Interviewer: The target is 3-demethylubiquinone-9 3-methyltransferase from Lactococcus: MSILLDLNSEDKEAMAEAQEFWNHLSDSGKVTINMPFEEQFWGGAMGDFTDKYGVRWMLHAQPYSKLGEM

The starting antibody Fv, numbered sequentially along each chain, is: VH: EVQLQQSGAELVKPGASVKLSCTASGFTSTSGSTHWVKQRPEQGLEWIGRISLSSGDTKYDPKFQGKATITADTSSNSAYLQLSSLTSEDTAVYYCSRPGGETGRDYWGQGTLVTVSA VL: DIQMTQSPSSLSASLGGKVTITCKASQDIMGFLAWYQHKPGKGPRLLIHYGSRLQPGIPSRFSGSGSGRDYSFSISNLEPEDIATYYCLQYWNGLTFGGGTKLEIK

This is the structural model for those sequences.
Amino acid sequence: MSILLDLNSEDKEAMAEAQEFWNHLSDSGKVTINMPFEEQFWGGAMGDFTDKYGVRWMLHAQPYSKLGEM
Amino acid sequence: EVQLQQSGAELVKPGASVKLSCTASGFTSTSGSTHWVKQRPEQGLEWIGRISLSSGDTKYDPKFQGKATITADTSSNSAYLQLSSLTSEDTAVYYCSRPGGETGRDYWGQGTLVTVSA
Amino acid sequence: DIQMTQSPSSLSASLGGKVTITCKASQDIMGFLAWYQHKPGKGPRLLIHYGSRLQPGIPSRFSGSGSGRDYSFSISNLEPEDIATYYCLQYWNGLTFGGGTKLEIK
């Protein structure tokens, strides 16, 4: 089972809250970090972890103002 | 100027090892991962693995477990790909890539040709 | 592991024409699919990510669509500069390139 959390990277407050949430999870030792939340090779930001129930969570961030451009 | 500069071409014998380098310059961020990608002649691209620049964590495609080792040296802004027990199947161009930070673009090195020949 | 099946392996098309390339994933990849252009002697160039989102500076004659396991990439109004090999890449779990499609223009 996988859960996707999608964020607007242009929303600085949301990004800061997401990073703080991520840091607390990482420091807790209660989850398995599969990929740290960081800039990705394709230009966005993404990270994922597996919780103690085996559920995979993915945090994905991208600039919403650029959706549909071009 | 932002760029990834890769080490020069290698001609090596079967059974040997080789270590390729990828040096970043002009990047303003230390976040993200450096990825390595293989392209055999007349074949497609294959993702080998990555190393996180902030944590040092690595991840590999299962096909390259035991073949490839990815390391980094933050003091020189460099990442490395070591290939062990070389065979003709390892003859390829190897690319490094990482996110561009400020521009939101990915950046790719120029590629390094490795030729494995008896 | 997620496998990507890209079709066709090669294409030949006329200037001004349109081509379509497909990729099928072995499992649902939730839209996390990119399209790359690769020309000899250069690094790959990212065209599209997240199924349909054009990268800055990429002409709108490039397009992508799809969901789940099934994705398509099209180039319309073909130009000589479009001669290249094109790859899909899934990035939902690990990274897996498709087998590539070599495009020739006659």
């Amino acid at each position: 089972m996988s859960i996707l959390l999608d964020l607007n990277s242009e929303d600085k407050e949301a990004m800061a809250e997401a990073q703080e949430f991520w840091n607390h999870l990482s420091d807790s030792g209660k989850v398995t970090i599969n990929m740290p939340f960081e800039e990705q090779f394709w230009g966005g930001a993404m990270g994922d972890f597996t919780d103690k129930y085996g559920v995979r969570w993915m945090l994905h961030a991208q600039p919403y103002s650029k959706l549909g451009e071009m | 100027e932002v760029q990834l500069q890769q080490s020069g071409a290698e001609l090596v014998k079967p059974g040997a090892s080789v270590k390729l380098s990828c040096t970043a310059s002009g990047f303003t961020s230390t976040s993200g991962s450096t990825h390595w990608v293989k392209q055999r002649p007349e074949q497609g691209l294959e993702w080998i693995g990555r190393i996180s620049l902030s944590s040092g964590d690595t991840k590999y495609d299962p096909k390259f477990q035991g073949k490839a080792t990815i390391t980094a040296d933050t003091s020189s802004n460099s990442a490395y790909l070591q290939l062990s027990s070389l065979t003709s199947e390892d003859t390829a161009v190897y690319y490094c890539s990482r996110p561009g930070g400020e521009t939101g673009r990915d950046y790719w090195g120029q590629g390094t040709l490795v030729t494995v020949s008896a | 592991d997620i496998q990507m099946t890209q079709s066709p392996s090669s294409l030949s098309a006329s200037l001004g024409g349109k081509v379509t390339i497909t990729c099928k994933a072995s499992q649902d990849i939730m839209g996390f699919l990119a399209w790359y252009q690769h020309k000899p002697g250069k690094g790959p160039r990212l065209l599209i990510h997240y199924g349909s989102r054009l990268q800055p500076g990429i002409p709108s004659r490039f397009s992508g669509s799809g969901s789940g396991r099934d994705y398509s990439f099209s180039i319309s109004n073909l130009e000589p500069e479009d001669i290249a090999t094109y790859y899909c890449l899934q990035y939902w779990n690990g990274l897996t390139f498709g087998g590539g499609t070599k495009l020739e223009i006659k």

Designer: Every structure and binding outcome here is computed rather than measured.

Interviewer: First comes heavy D106E + light Q55K. D106 rests against target F41, and Q55 grazes target W42. A colleague expects poorer binding than the starting baseline. Do you agree?

Designer: No, predicted binding is comparable, so the baseline stays. E106 still meets F41, while K55 has no steady contact. The pose shifts, and gains such as heavy R50 against target P36 may offset losses such as light H49 against W42.

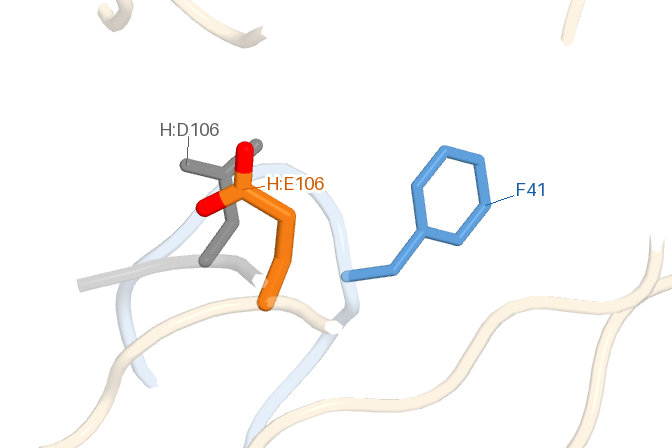
Heavy D106E beside target F41, with the old side chain gray, the new one orange and target residues blue. Here and below, any dashes link polar atoms that lie close in one sampled model; only those that persist from model to model count as bonds in the text.

Interviewer: Next is heavy G101R + D106W with light R53Y + Y91L. On the target, G101 brushes E39, D106 meets F41, R53 hydrogen-bonds to Q62 and touches L67, and Y91 lies against W42 and M46. How does binding compare?

Designer: It is predicted to be worse, with no reliable pose. Losing Y91's ring could loosen the hydrophobic packing, but the other substitutions may share the blame.

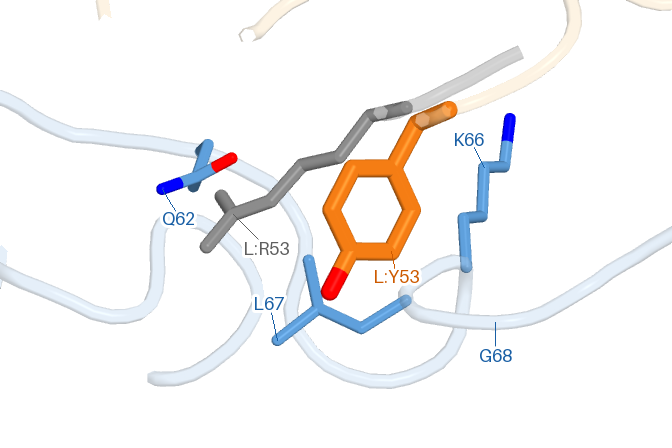
Light R53Y laid onto the baseline pose, near target Q62, K66, L67 and G68.

Interviewer: Take heavy G32L + G104A with light Y91R. G32 skims target E38 and E39, G104 skims target G43, and Y91 meets W42 and M46. Does this gain binding?

Designer: No, it is predicted to lose binding, and its placement is uncertain. Arginine would bring charge to a nonpolar patch, and replacing the glycines may restrict the loops.

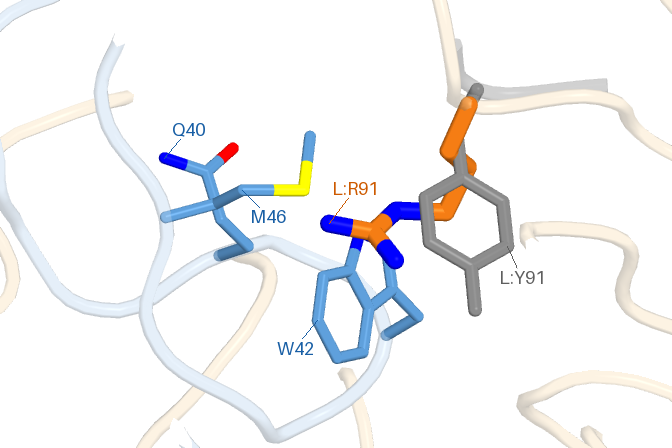
Light Y91R laid onto the baseline pose, near target Q40, W42 and M46.

Interviewer: In heavy D106L + light L95A, D106 touches target F41 and L95 has no steady contact. True or false: this binds less well than the baseline.

Designer: True, by prediction, and no dependable pose emerges. Leucine might seem a natural partner for phenylalanine, but the acid could be supporting the heavy loop, or L95 the antibody's own packing.

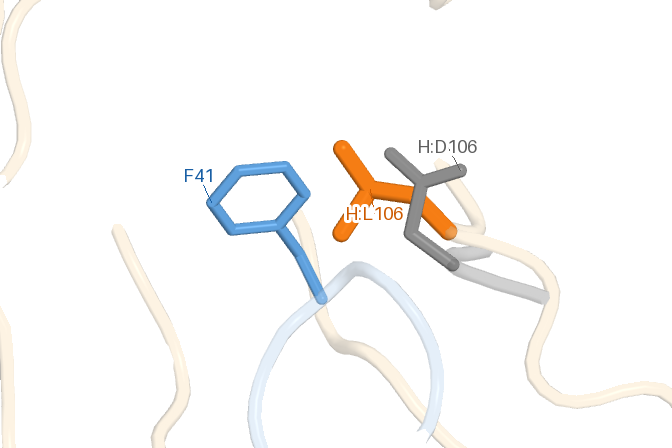
Heavy D106L beside target F41.

Interviewer: With light F32Q + H49M, F32 starts against target L4, M46, M58 and H60, and H49 against W42. What affinity change is expected?

Designer: A predicted decrease, without a trustworthy pose. Both rings go, and polar glutamine is probably a poor cover for that largely hydrophobic strand surface.

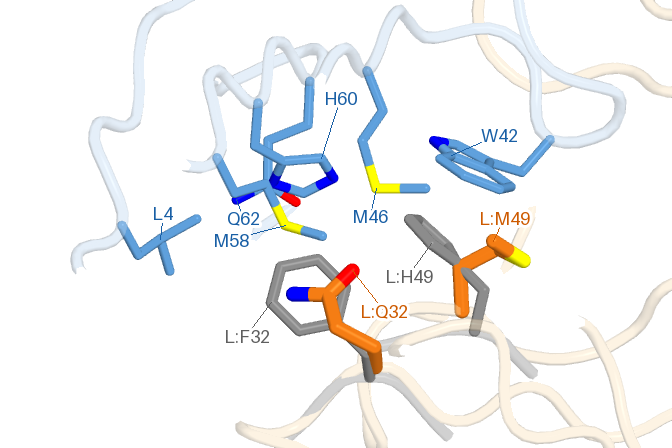
Light F32Q + H49M near target L4, W42, M46, M58 and H60.

Interviewer: Now heavy S31R with light H49Y + Y50L. S31 grazes target E38 and E39, H49 meets W42, and Y50 brushes L4, H60 and Q62. Is this worse?

Designer: Yes, it is predicted to be worse, and the pose is unresolved. Any attraction between arginine and the glutamates may be outweighed by crowding at light 49 or the lost ring at light 50.

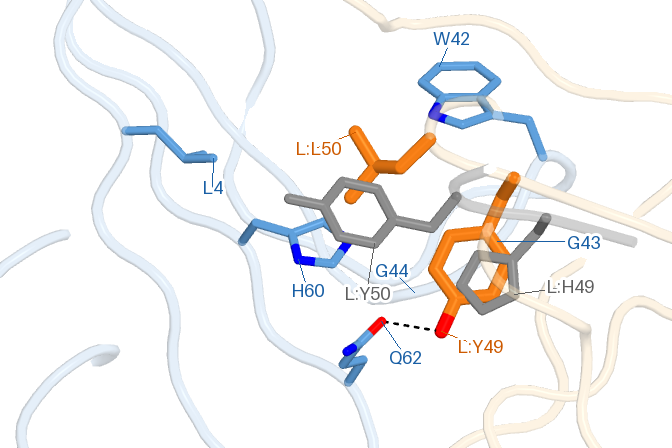
Light H49Y + Y50L near target L4, W42, H60 and Q62.

Interviewer: Then heavy G32N + light Y50F. G32 lightly touches target E38 and E39, as Y50 does L4, H60 and Q62. My colleague expects weaker binding. Is that so?

Designer: The prediction agrees, and gives no convincing pose. The tyrosine hydroxyl may matter near those polar residues, or heavy 32 may need to stay small.

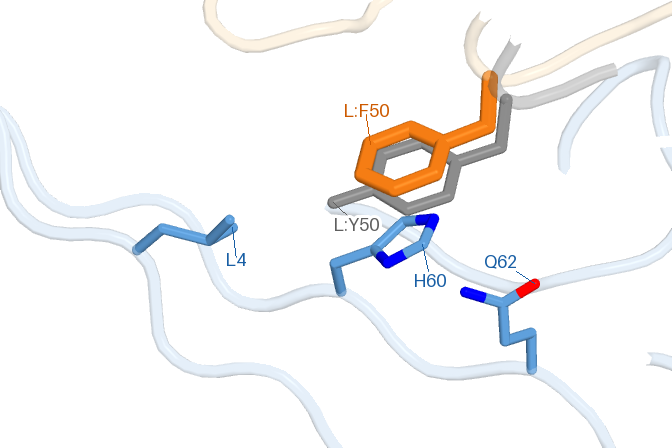
Light Y50F near target L4, H60 and Q62.

Interviewer: Consider light R53K + W92F + L95E. R53 hydrogen-bonds to target Q62 and touches L67. W92 lies against target S2 and M58, its backbone bonded to R56, while L95 has no steady contact. How does this compare?

Designer: It is predicted to bind far better and becomes the baseline. F92 keeps the backbone bond and the M58 packing, K53 only grazes Q62, and E95 just reaches F41. The smaller ring may fit more easily, but these contacts don't explain so large a gain.

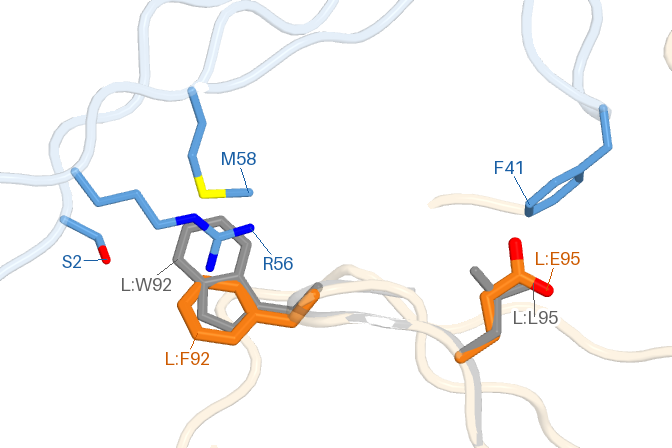
Light W92F + L95E near target S2, F41, R56 and M58.

Interviewer: In heavy S54A + P99V + G100Y, S54 brushes target E38, P99 sits against E39 and Q40, and G100 skims E39. Is that a gain?

Designer: No, a predicted loss. V99 additionally reaches F41, but Y100 hardly touches E39 and A54 loses contact. Heavy S29 gives up its hydrogen bond to E39, and heavy S31 switches from that residue's backbone to its side chain. Replacing proline and glycine may reshape the loop unfavorably.

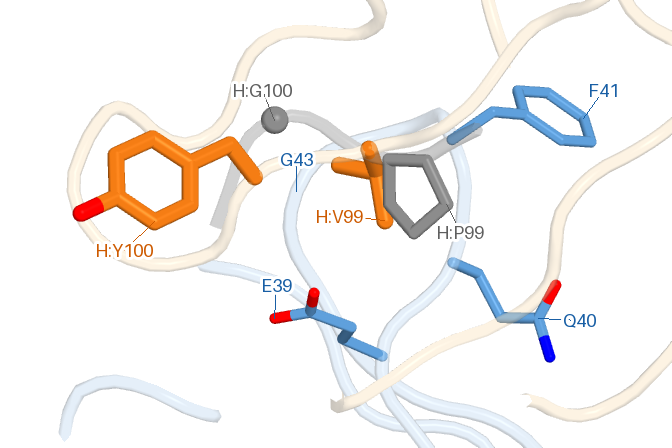
Heavy P99V + G100Y near target E39, Q40, F41 and G43.

Interviewer: Next, heavy G101P with light A34S + F92L. G101's backbone bonds to target E39, A34 meets F41, and F92 lies on M58 with its backbone bonded to R56. True or false: binding falls.

Designer: True, the predicted fall is large, with no reliable pose. Proline has no backbone NH to donate, serine adds polarity beside F41, and leucine removes a ring. Any of these could contribute.

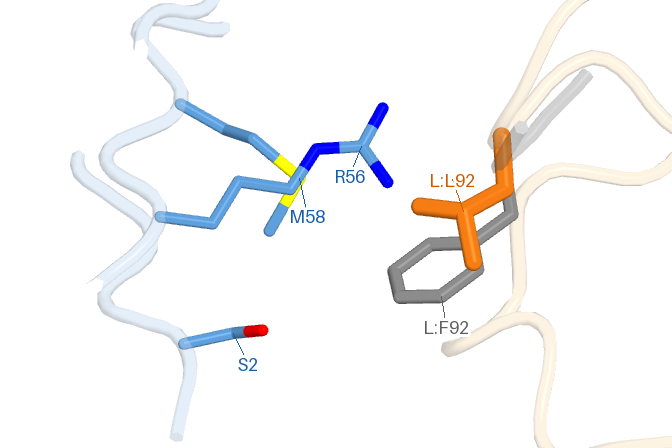
Light F92L near target S2, R56 and M58.

Interviewer: Now heavy E102Y with light Y50T + L54H + N93Y. E102 grazes target E39, Y50 rests on H60, L54 has no steady contact, and N93 brushes R56. What should affinity do?

Designer: It is expected to decrease, despite new contacts. Y102 makes a backbone bond to E39 and lies against E39, G44 and A45, while Y93 meets R56. Neither T50 nor H54 holds a contact, so perhaps the lost H60 packing outweighs the additions.

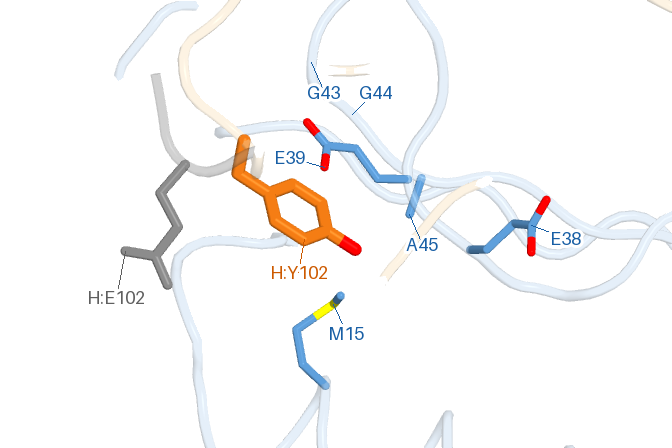
Heavy E102Y near target E38, E39, G44 and A45.

Interviewer: In heavy S52T + G104N with light E95I, S52 hydrogen-bonds to target E38, G104 skims F41, W42 and G43, and E95 brushes F41. Is this worse?

Designer: Yes, far worse in the prediction. N104 settles against G43, but T52 only grazes P36 and E38, and I95 has no steady contact. Heavy S29 and S31 also lose their bonds to E39, suggesting a weaker hold on the glutamates.

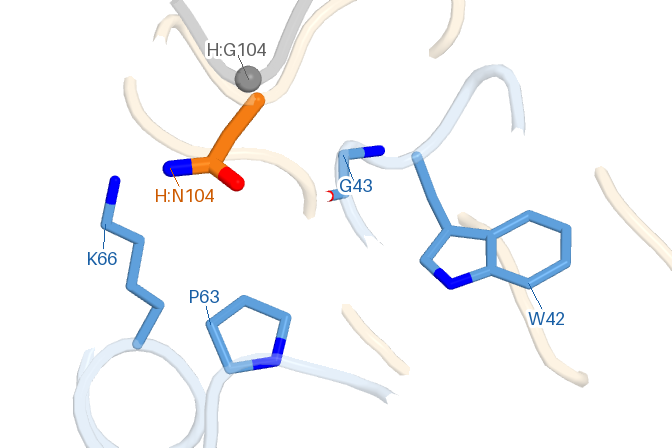
Heavy G104N near target W42, G43, P63 and K66.

Interviewer: Heavy D106E + light Q55K returns on the current baseline, where D106 meets target F41 and Q55 grazes F41 and W42. My colleague expects poorer binding. Your opinion?

Designer: No, predicted binding is stronger, and this becomes the baseline. E106 stays against F41, K55 has no steady contact, and heavy S29 loses its bond to E39. Contacts don't explain the gain, but the pair was neutral before, so its value seems to depend on the surrounding sequence.

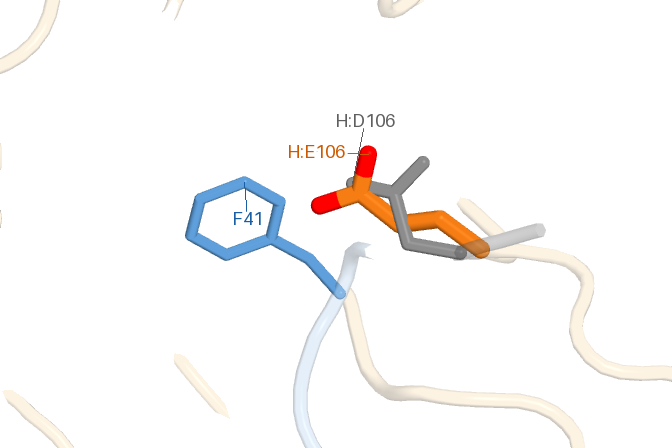
Heavy D106E beside target F41.

Interviewer: Take heavy G32N + G100N with light Y50T + L89Y. G32 skims target E38 and E39, G100 skims E39, Y50 rests on H60, and L89 on F41. How does it compare?

Designer: Predicted binding is far worse, and the pose is uncertain. Tyrosine at light 89 may crowd F41, and G32N and Y50T have each appeared in a losing design already.

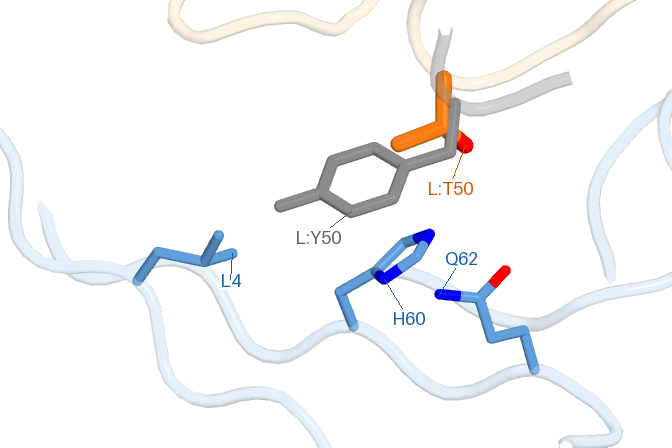
Light Y50T near target L4, H60 and Q62.

Interviewer: Then heavy T34V + G100N + G101K with light L54H. T34 has no steady contact, G100 brushes target E39, G101's backbone bonds to E39, and L54 grazes target G68. Does this gain binding?

Designer: Yes, a gain is predicted, making this the baseline. K101 lies against E39 and H54 against G68 and E69, while V34 and N100 have no steady contact. Hydrogen bonds to E38 move from heavy S33 and S52 to the heavy G32 backbone, and heavy S31 bonds to E39's side chain instead of its backbone. Lysine plausibly suits this acidic patch, though its share is unknown. G100N and L54H also appeared in losing designs, so a group's result cannot judge each member.

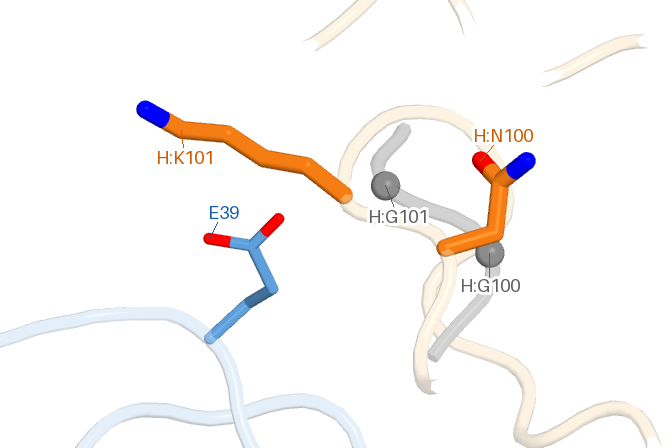
Heavy G101K + G100N beside target E39.

Interviewer: In heavy S31Y + E106T, S31 touches target E38 and hydrogen-bonds to E39, and E106 meets F41. True or false: this binds less well.

Designer: True, much less well by prediction, with no dependable pose. Tyrosine may be too bulky for serine's place, and threonine lacks glutamate's reach and charge.

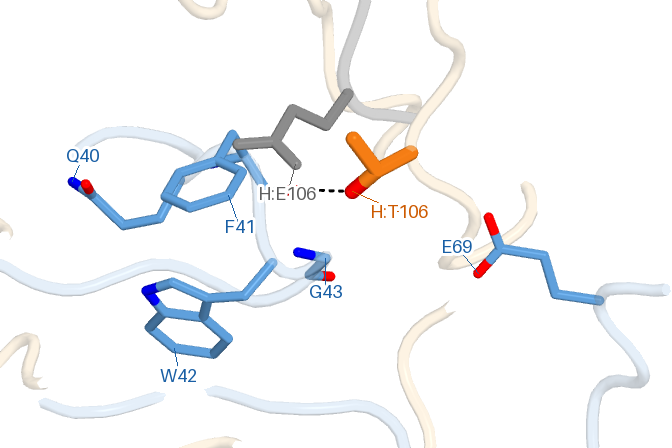
Heavy E106T near target Q40, F41, W42, G43 and E69.

Interviewer: Which design is best overall?

Designer: The one with heavy T34V + G100N + G101K + D106E and light R53K + L54H + Q55K + W92F + L95E. It has a confident modelled interface and is predicted to bind far better than the start.

Its sequence is: VH: EVQLQQSGAELVKPGASVKLSCTASGFTSTSGSVHWVKQRPEQGLEWIGRISLSSGDTKYDPKFQGKATITADTSSNSAYLQLSSLTSEDTAVYYCSRPNKETGREYWGQGTLVTVSA VL: DIQMTQSPSSLSASLGGKVTITCKASQDIMGFLAWYQHKPGKGPRLLIHYGSKHKPGIPSRFSGSGSGRDYSFSISNLEPEDIATYYCLQYFNGETFGGGTKLEIK

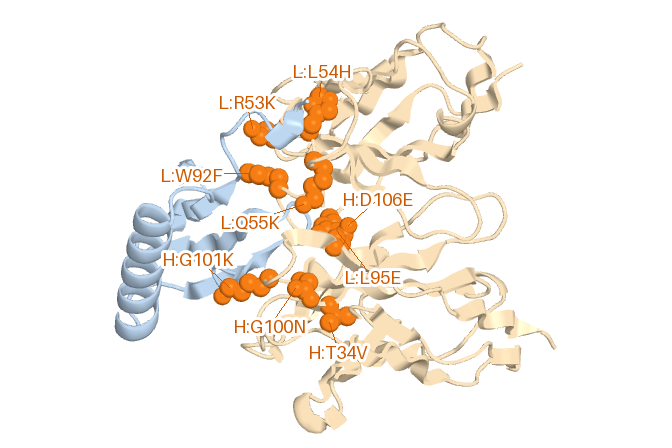
The final complex, with the target pale blue, the binder pale orange and side chains differing from the start as orange spheres.

Interviewer: What does this target want from a binder?

Designer: The predictions favor close packing around target F41 and W42, supplied by light A34, L46, H49, L89 and Y91 and heavy E106. In the final model, light K55 also bonds to W42's backbone. They favor aromatic rings at light 32, 50, 91 and 92 over the strand surface around target L4, M46, M58 and H60, with light 92's backbone bonded to R56. Target E38 and E39 suit small hydrogen-bonding residues, here heavy S31, G32 and S54, with heavy P99 and K101 alongside.

Although no substitution appears alone, the predictions argue against removing those rings, replacing light Y50, dropping the acid at heavy 106, or enlarging heavy 31, 32 and 104. They do not favor extra contacts bought at the expense of existing packing and hydrogen bonds.